User: A lysine on one strand of HigB, the toxin of a bacterial type II toxin-antitoxin system, sits amid the loops of a nanobody. What surrounds it?

Target: MRIISNRALVEFAQTHPQAQSVLQGWRQVIEKNSFANWAQLKKTFNSVDKVADLAVFDVGGNKYRIIAYIRFEKQILYIKAVLTHSEYDKGAWKS

Starting nanobody: QVQLQESGGGLVQPGGSLRLSCAASGSTSNDILMGWYRQTPGNQRELVATIFSDGYTEYADSLKGRFTISRENAENTVYLQMNSLKPEDTAIYYCKYVSFRTGSDDADYWGQGTQVTVSS

Co-folded model of the target and the binder:
């Protein structure tokens, strides 16, 4: 599955260097797999949540959230936000 | 910050056509998608169409075939071509801009809206 864009991960890691390895690990799993639907995605990412039309990934032992639009028919994931747990709880990403 | 300017709304007879435009200005390098929503009095905004940064388009099922979303990437402008307009298409049409943000920054922007009225 292709990610648009890796810039989102790089920019978050510039301000959160401790997240770099976790984000790259997540990236590698996404890029090395084809997920046909939500059920297949959830088998690999068992804690992933669907909120409206967004996928919410819990990465780094609940430290970080990746918010994305996923288009399974295109095999593309569009990163909307990369957040700390506390930023996610504030809910600004829903708007 | 991003500012959105909608234009092209107005009064049209049933069966007519309109073309809406939305120009995005400001810090527009990180867009994920732009789209059109519409709202009638007493109702929530409903999706009309979206276009992603790579050109992929999605439409509300009831509007598929009558409405076409397109974008001019060099100008950060999206268009909504509305054909075969019906009285039930009467609404305020809002442009939406979604950008990538890190942290707690606001990622979504809305235009002020443009009125479309379909009436005989």
């Amino acid at each position: 599955m292709r990610i648009i864009s890796n810039r989102a991960l790089v920019e978050f890691a510039q301000t959160h260097p401790q997240a770099q390895s976790v984000l790259q690990g997540w990236r590698q799993v996404i890029e090395k797999n084809s997920f046909a639907n939500w059920a297949q995605l959830k088998k690999t990412f068992n804690s992933v949540d669907k909120v409206a039309d967004l996928a919410v990934f819990d990465v780094g032992g609940n430290k970080y959230r990746i918010i994305a639009y996923i288009r399974f028919e295109k095999q593309i994931l569009y990163i909307k936000a990369v957040l700390t747990h506390s930023e996610y709880d504030k809910g600004a990403w829903k708007s | 910050q991003v500012q959105l300017q909608e234009s092209g709304g107005g009064l049209v007879q049933p069966g007519g056509s309109l073309r809406l435009s939305c120009a995005a200005s400001g810090s527009t390098s990180n867009d994920i998608l732009m789209g059109w929503y519409r709202q009638t009095p007493g109702n929530q905004r409903e999706l009309v169409a979206t276009i992603f940064s790579d050109g992929y388009t999605e439409y509300a099922d009831s509007l598929k075939g009558r409405f076409t979303i397109s974008r001019e990437n060099a100008e950060n402008t999206v268009y909504l071509q509305m054909n075969s307009l019906k009285p039930e298409d009467t609404a305020i049409y809002y442009c939406k801009y979604v950008s990538f943000r890190t942290g707690s920054d606001d990622a979504d922007y809305w235009g002020q809206g443009t009125q479309v009225t379909v009436s005989s």

Expert: Nothing here is measured; every structure and effect is predicted. Numbered sequentially along each chain, that lysine is the target's Lys80, salt-bridged to the binder's Asp108 in CDR3. CDR1 and CDR2 cover the target's Tyr69, Arg71 and Tyr78. Each candidate modifies the best design so far.

User: Is binding lower or higher with isoleucine in place of Phe100, serine in place of Thr102 and tyrosine in place of Gly103, all in CDR3?

Expert: Predicted to be far lower, with no reliable pose. Phe100 originally lies against the target's Ala8 and Ile79 through Val82, and Thr102 against Phe12. Smaller side chains may give up that packing.

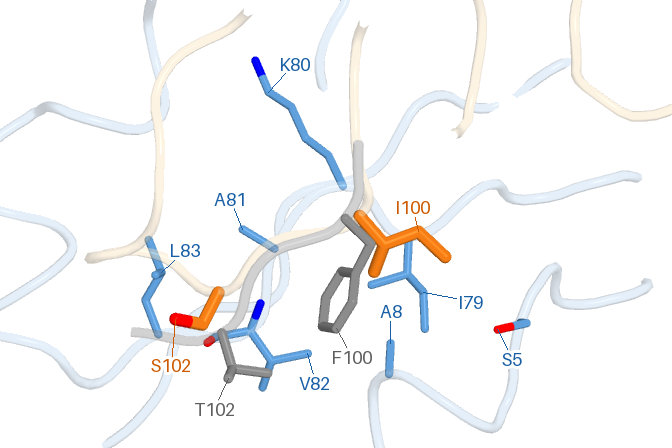
Isoleucine at 100 and serine at 102 overlaid on the earlier pose near Ala8 and Lys80, with old side chains gray, new ones orange and target residues blue. Dashes in these pictures mark polar contacts in a single prediction; a bond that most other predictions lack is treated as absent in the text.

User: Which direction does binding move with tyrosine in place of Thr102 and aspartate in place of Ser104?

Expert: Sharply downward in the prediction, and the pose is uncertain. Tyrosine may be too bulky beside the target's Phe12, and aspartate may repel its Glu87.

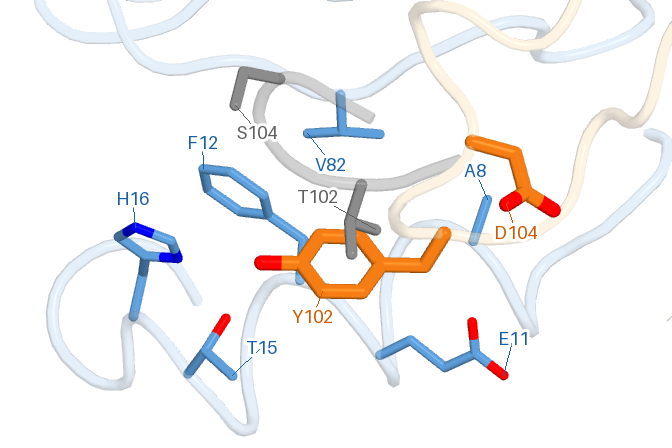
Tyrosine at 102 and aspartate at 104 overlaid on the earlier pose, with the target's Glu11 and Phe12.

User: Is the target bound less tightly with valine in place of Thr102, glutamate in place of Asp106 and proline in place of Ala107?

Expert: No, the prediction is tighter, and all three swaps carry forward. Val102 extends beyond the target's Phe12 to Ala8, Glu11 and Val82, plausibly because a methyl suits this largely nonpolar patch better than a hydroxyl. The binder's Gly103 gains a backbone hydrogen bond to Val82. The other new residues only graze the target, though credit cannot be separated.

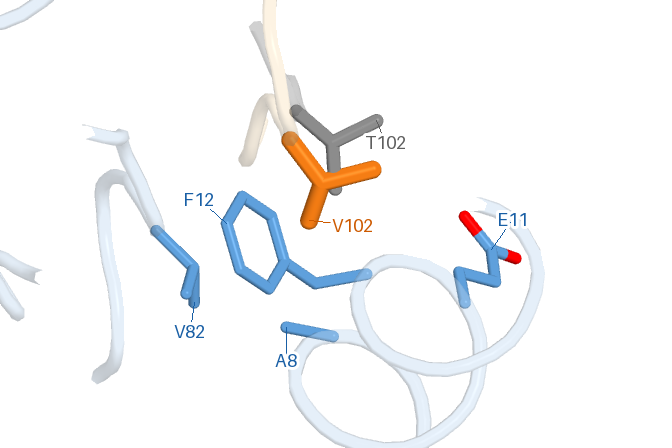
Valine at 102 among the target's Ala8, Glu11, Phe12 and Val82.

User: What do isoleucine in place of Thr57, in CDR2, and glycine in place of Arg101, in CDR3, do?

Expert: They greatly impair predicted binding. Position 57 makes no lasting contact either way, while 101 loses its backbone hydrogen bonds to the target's Lys80 and Val82.

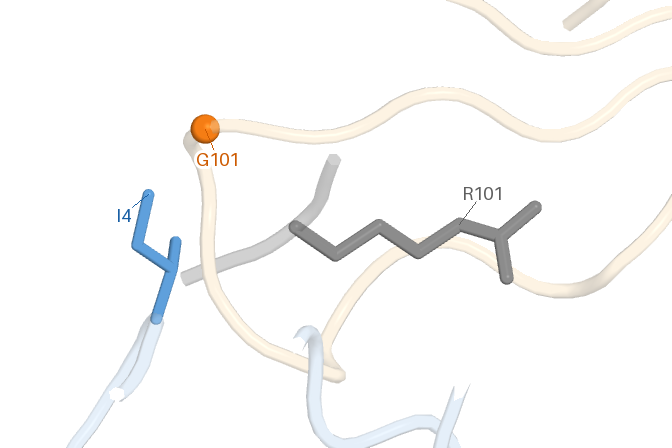
Glycine at 101 near the target's Ile4, with the old binder overlaid on the new pose.

User: Do glutamate in place of Phe100 and glycine in place of Arg101 leave binding intact?

Expert: No, modelled binding weakens. Glu100 trades packing on the target's Glu11 and Lys80 for a salt bridge to Arg7 and a hydrogen bond to Ser5. Gly101 keeps its backbone bond to Lys80 but loses Val82.

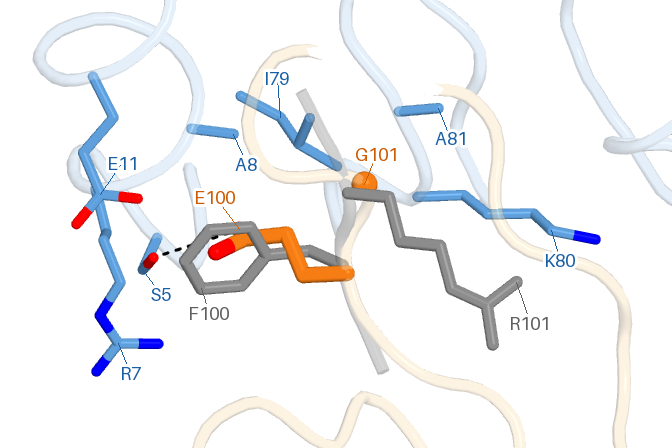
Glutamate at 100 and glycine at 101 near the target's Ser5, Arg7 and Lys80.

User: With valine in place of Phe52, in CDR2, and aspartate in place of Glu106, does the candidate retain, exceed or fall short of the best design so far?

Expert: It is predicted to fall far short, without a dependable pose. Phe52 rests on the target's Tyr69, Arg71 and Tyr78, which valine is probably too short to span.

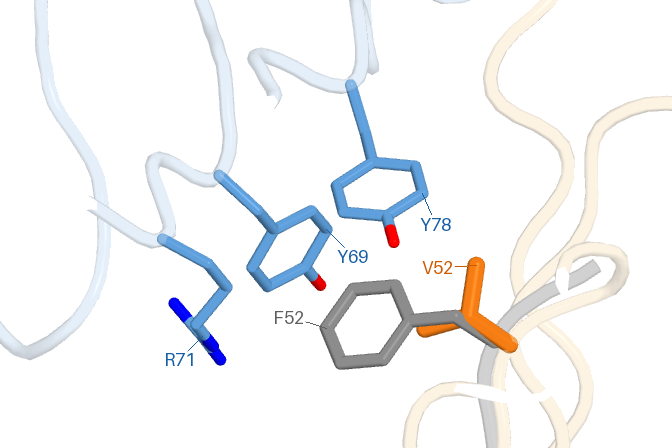
Valine at 52 overlaid on the earlier pose, by the target's Tyr69, Arg71 and Tyr78.

User: Is binding lower or higher with tyrosine in place of Phe52, arginine in place of Gly103 and glycine in place of Asp108?

Expert: Much lower, as computed, with the pose unresolved. Glycine cannot keep the salt bridge to the target's Lys80, and arginine might crowd the backbone pairing with Val82.

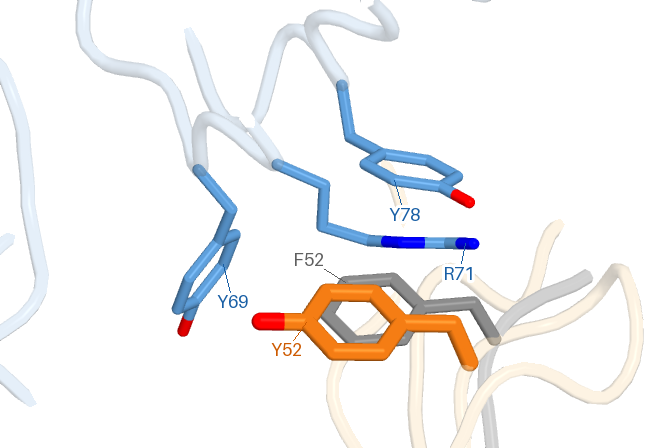
Tyrosine at 52 with the target's Tyr69, Arg71 and Tyr78.

User: Which way does binding move with arginine in place of Leu33, valine in place of Ser53 and glycine in place of Ser104?

Expert: Steeply downward in the model, which finds no trustworthy pose. Both serines only skim the target, but CDR1's Leu33 leans on its Tyr69, near Arg71 and Lys80, where more positive charge may be unwelcome.

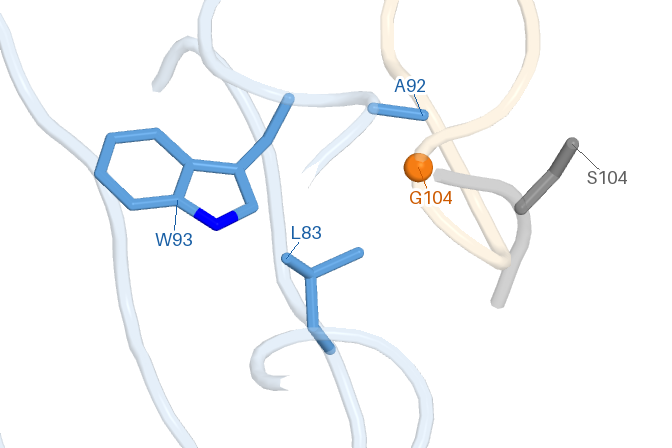
Glycine at 104 near the target's Leu83, Ala92 and Trp93.

User: Is the target held less tightly with lysine in place of Ser104 and asparagine in place of Asp108?

Expert: Yes, far less tightly by prediction. Lys104 merely brushes the target's Glu87. Neutral Asn108 hydrogen-bonds to the backbone of Ser95 but forfeits the Lys80 salt bridge, a plausible cause.

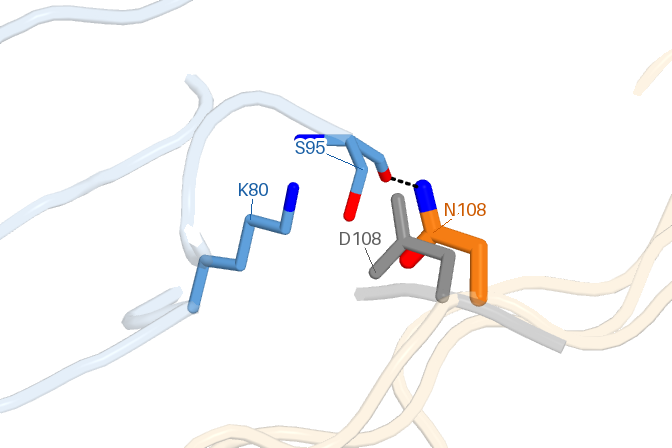
Asparagine at 108 with the target's Lys80 and Ser95.

User: What do phenylalanine in place of Asp31, in CDR1, and glycine in place of Arg101 do?

Expert: They enhance predicted binding, and both are kept. Gly101 now preserves the backbone bonds to the target's Lys80 and Val82, and the binder's Glu106 gains a hydrogen bond to Lys80. Position 31 has no stable contact before or after, so the contacts do not explain why this pairing differs.

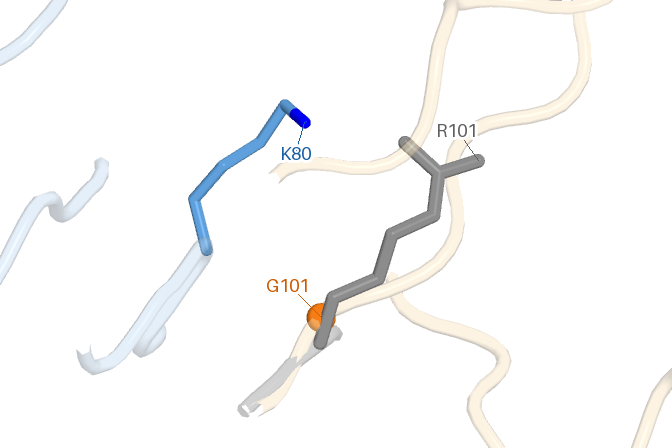
Glycine at 101 beside the target's Lys80.

User: Do phenylalanine in place of Leu33 and lysine in place of Asp108 leave binding intact?

Expert: No, expected binding drops severely and the pose is doubtful. Asp108 only grazes the target's Lys80 by now, but lysine could repel it, and phenylalanine might crowd Tyr69.

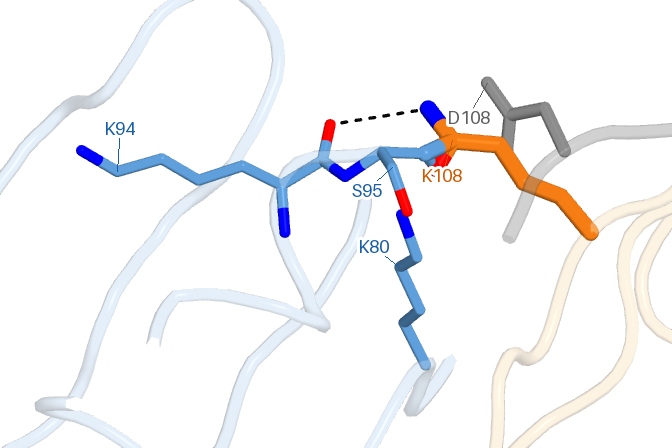
Lysine at 108 near the target's Lys80, Lys94 and Ser95.

User: How does a candidate with leucine in place of Ile32 and alanine in place of Leu33 compare with the best design so far?

Expert: It roughly retains predicted binding, and is not adopted. Leu32 covers the target's Tyr69, Tyr78 and Lys80 as isoleucine does. Ala33 lets go of Tyr69, suggesting that contact is dispensable.

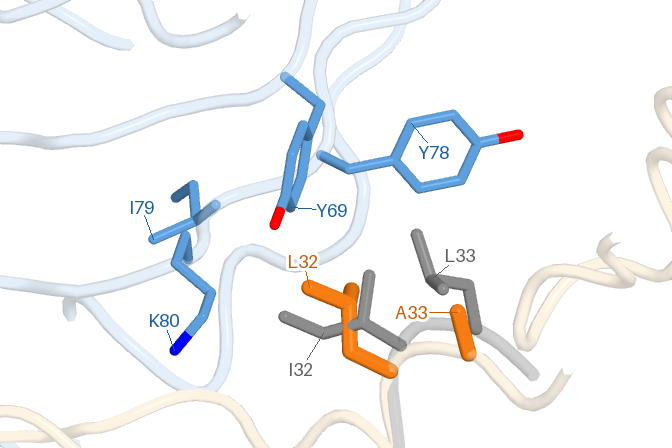
Leucine at 32 and alanine at 33 by the target's Tyr69, Tyr78 and Lys80.

User: Is binding lower or higher with leucine in place of Phe52, tyrosine in place of Ser104 and threonine in place of Asp108?

Expert: Far lower in the prediction, with no credible pose. The ring against the target's Tyr78 and the charge near Lys80 vanish together, while bulk arrives beside Leu83; any could matter.

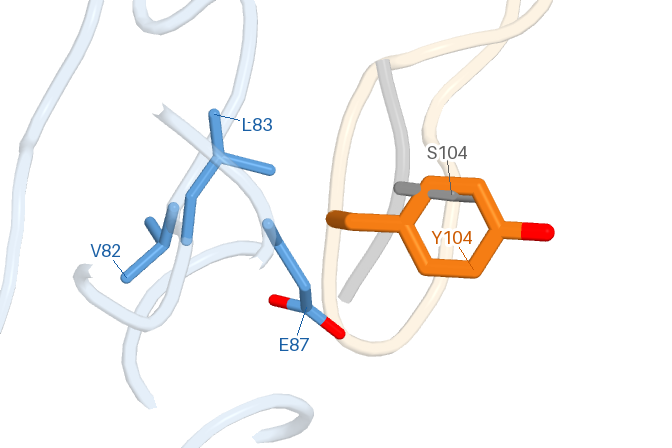
Tyrosine at 104 near the target's Val82, Leu83 and Glu87.

User: Where does binding go with serine in place of Gly103 and histidine in place of Glu106?

Expert: Nowhere; the prediction stays about flat, so neither is kept. Ser103 maintains the backbone bond to the target's Val82 and adds contact with Phe12, while His106 loses the hydrogen bond to Lys80.

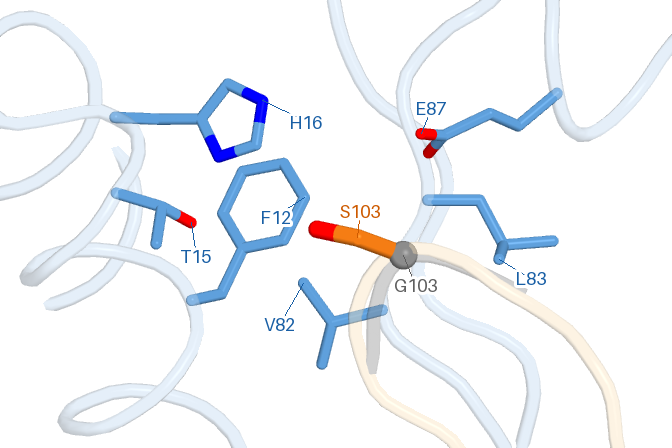
Serine at 103 near the target's Phe12 and Val82.

User: Is the target bound less tightly with tyrosine in place of Phe52 and tryptophan in place of Val98, in CDR3?

Expert: Yes, much less tightly as modelled, and the pose is unreliable. Val98 fits against the target's Tyr69 and Lys80, where tryptophan may lack room. A new hydroxyl near Tyr78 could also interfere.

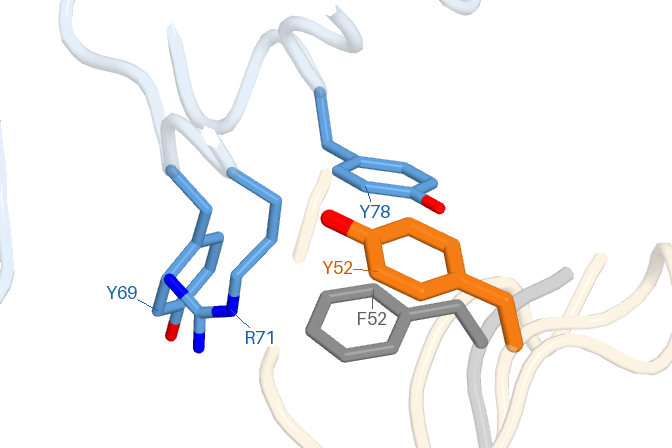
Tyrosine at 52 overlaid on the earlier pose, by the target's Tyr69, Arg71 and Tyr78.

User: What do isoleucine in place of Thr57 and glutamate in place of Phe100 do?

Expert: They improve computed binding, and both carry forward. Ile57 stays off the interface. Glu100 exchanges packing for a salt bridge to the target's Arg7, despite nearby Glu11, and the binder's Asp105 gains hydrogen bonds to the Gly91 and Ala92 backbone. Both swaps appear in weaker candidates above, so context evidently matters.

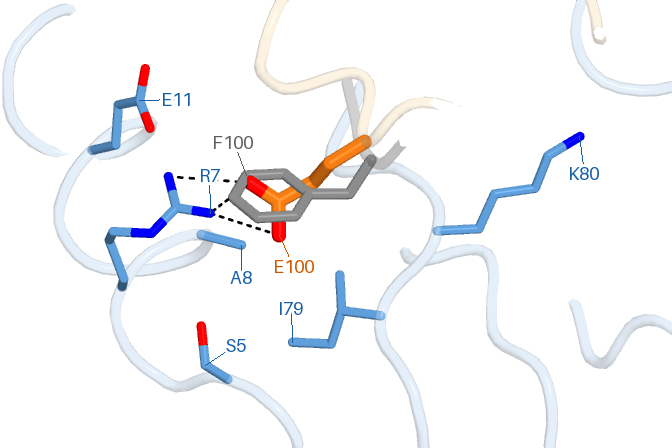
Glutamate at 100 near the target's Arg7 and Glu11.

User: Do glutamate in place of Ser53 and valine in place of Gly101 leave binding intact?

Expert: No, predicted binding falls heavily. Glu53 settles against the target's Tyr78, and Val101 keeps the backbone bonds while touching Ala81. But the binder's Glu100 loses its Arg7 salt bridge and Asp54 leaves Ile4, perhaps displaced by the added bulk.

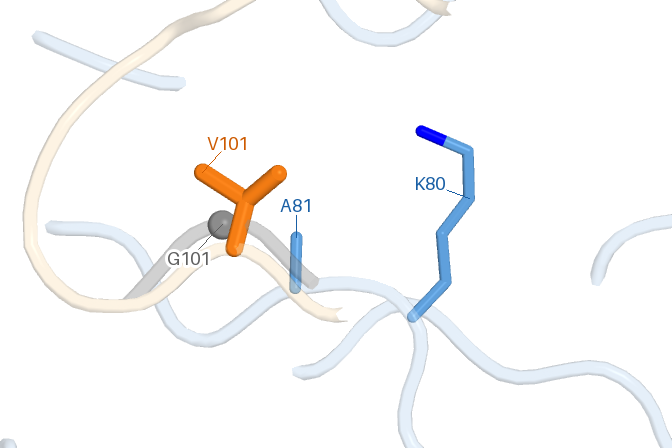
Valine at 101 with the target's Lys80 and Ala81.

User: Which design is best overall, and what does this target want?

Expert: The best carries Phe31, Ile57, Glu100, Gly101, Val102, Glu106 and Pro107. It is predicted to bind far better than the start, with a confidently modelled interface.

Final nanobody: QVQLQESGGGLVQPGGSLRLSCAASGSTSNFILMGWYRQTPGNQRELVATIFSDGYIEYADSLKGRFTISRENAENTVYLQMNSLKPEDTAIYYCKYVSEGVGSDEPDYWGQGTQVTVSS

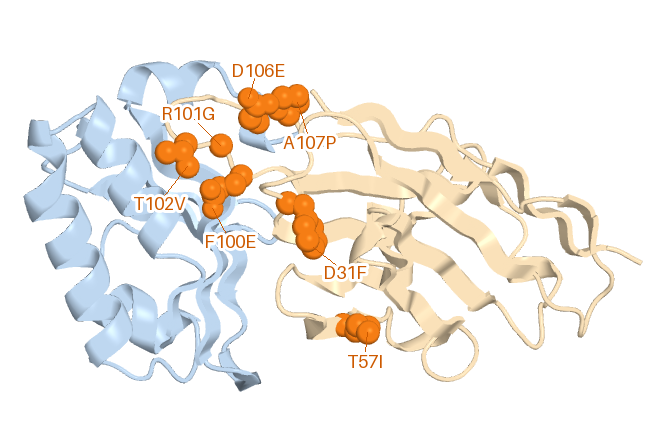
The final complex, target pale blue and binder pale orange, with side chains that differ from the start as orange spheres.

The predictions favor a CDR3 whose backbone at 101 and 103 pairs with the target's Lys80 and Val82, with a compact nonpolar residue at 102 against Phe12. They favor acidic binder residues facing the target's positive charges: Asp54 to Lys74, Glu58 to Arg71, Asp108 to Lys80 and, in a suitable context, Glu100 to Arg7. Phenylalanine at 52 and aliphatic side chains at 32 and 98 cover the patch around the target's Tyr69 and Tyr78.

They disfavor replacing the binder's Phe52, Ser104 or Asp108, or putting large side chains at 33, 98, 102 or 103. Every candidate combines swaps, so these single-position lessons remain inferences.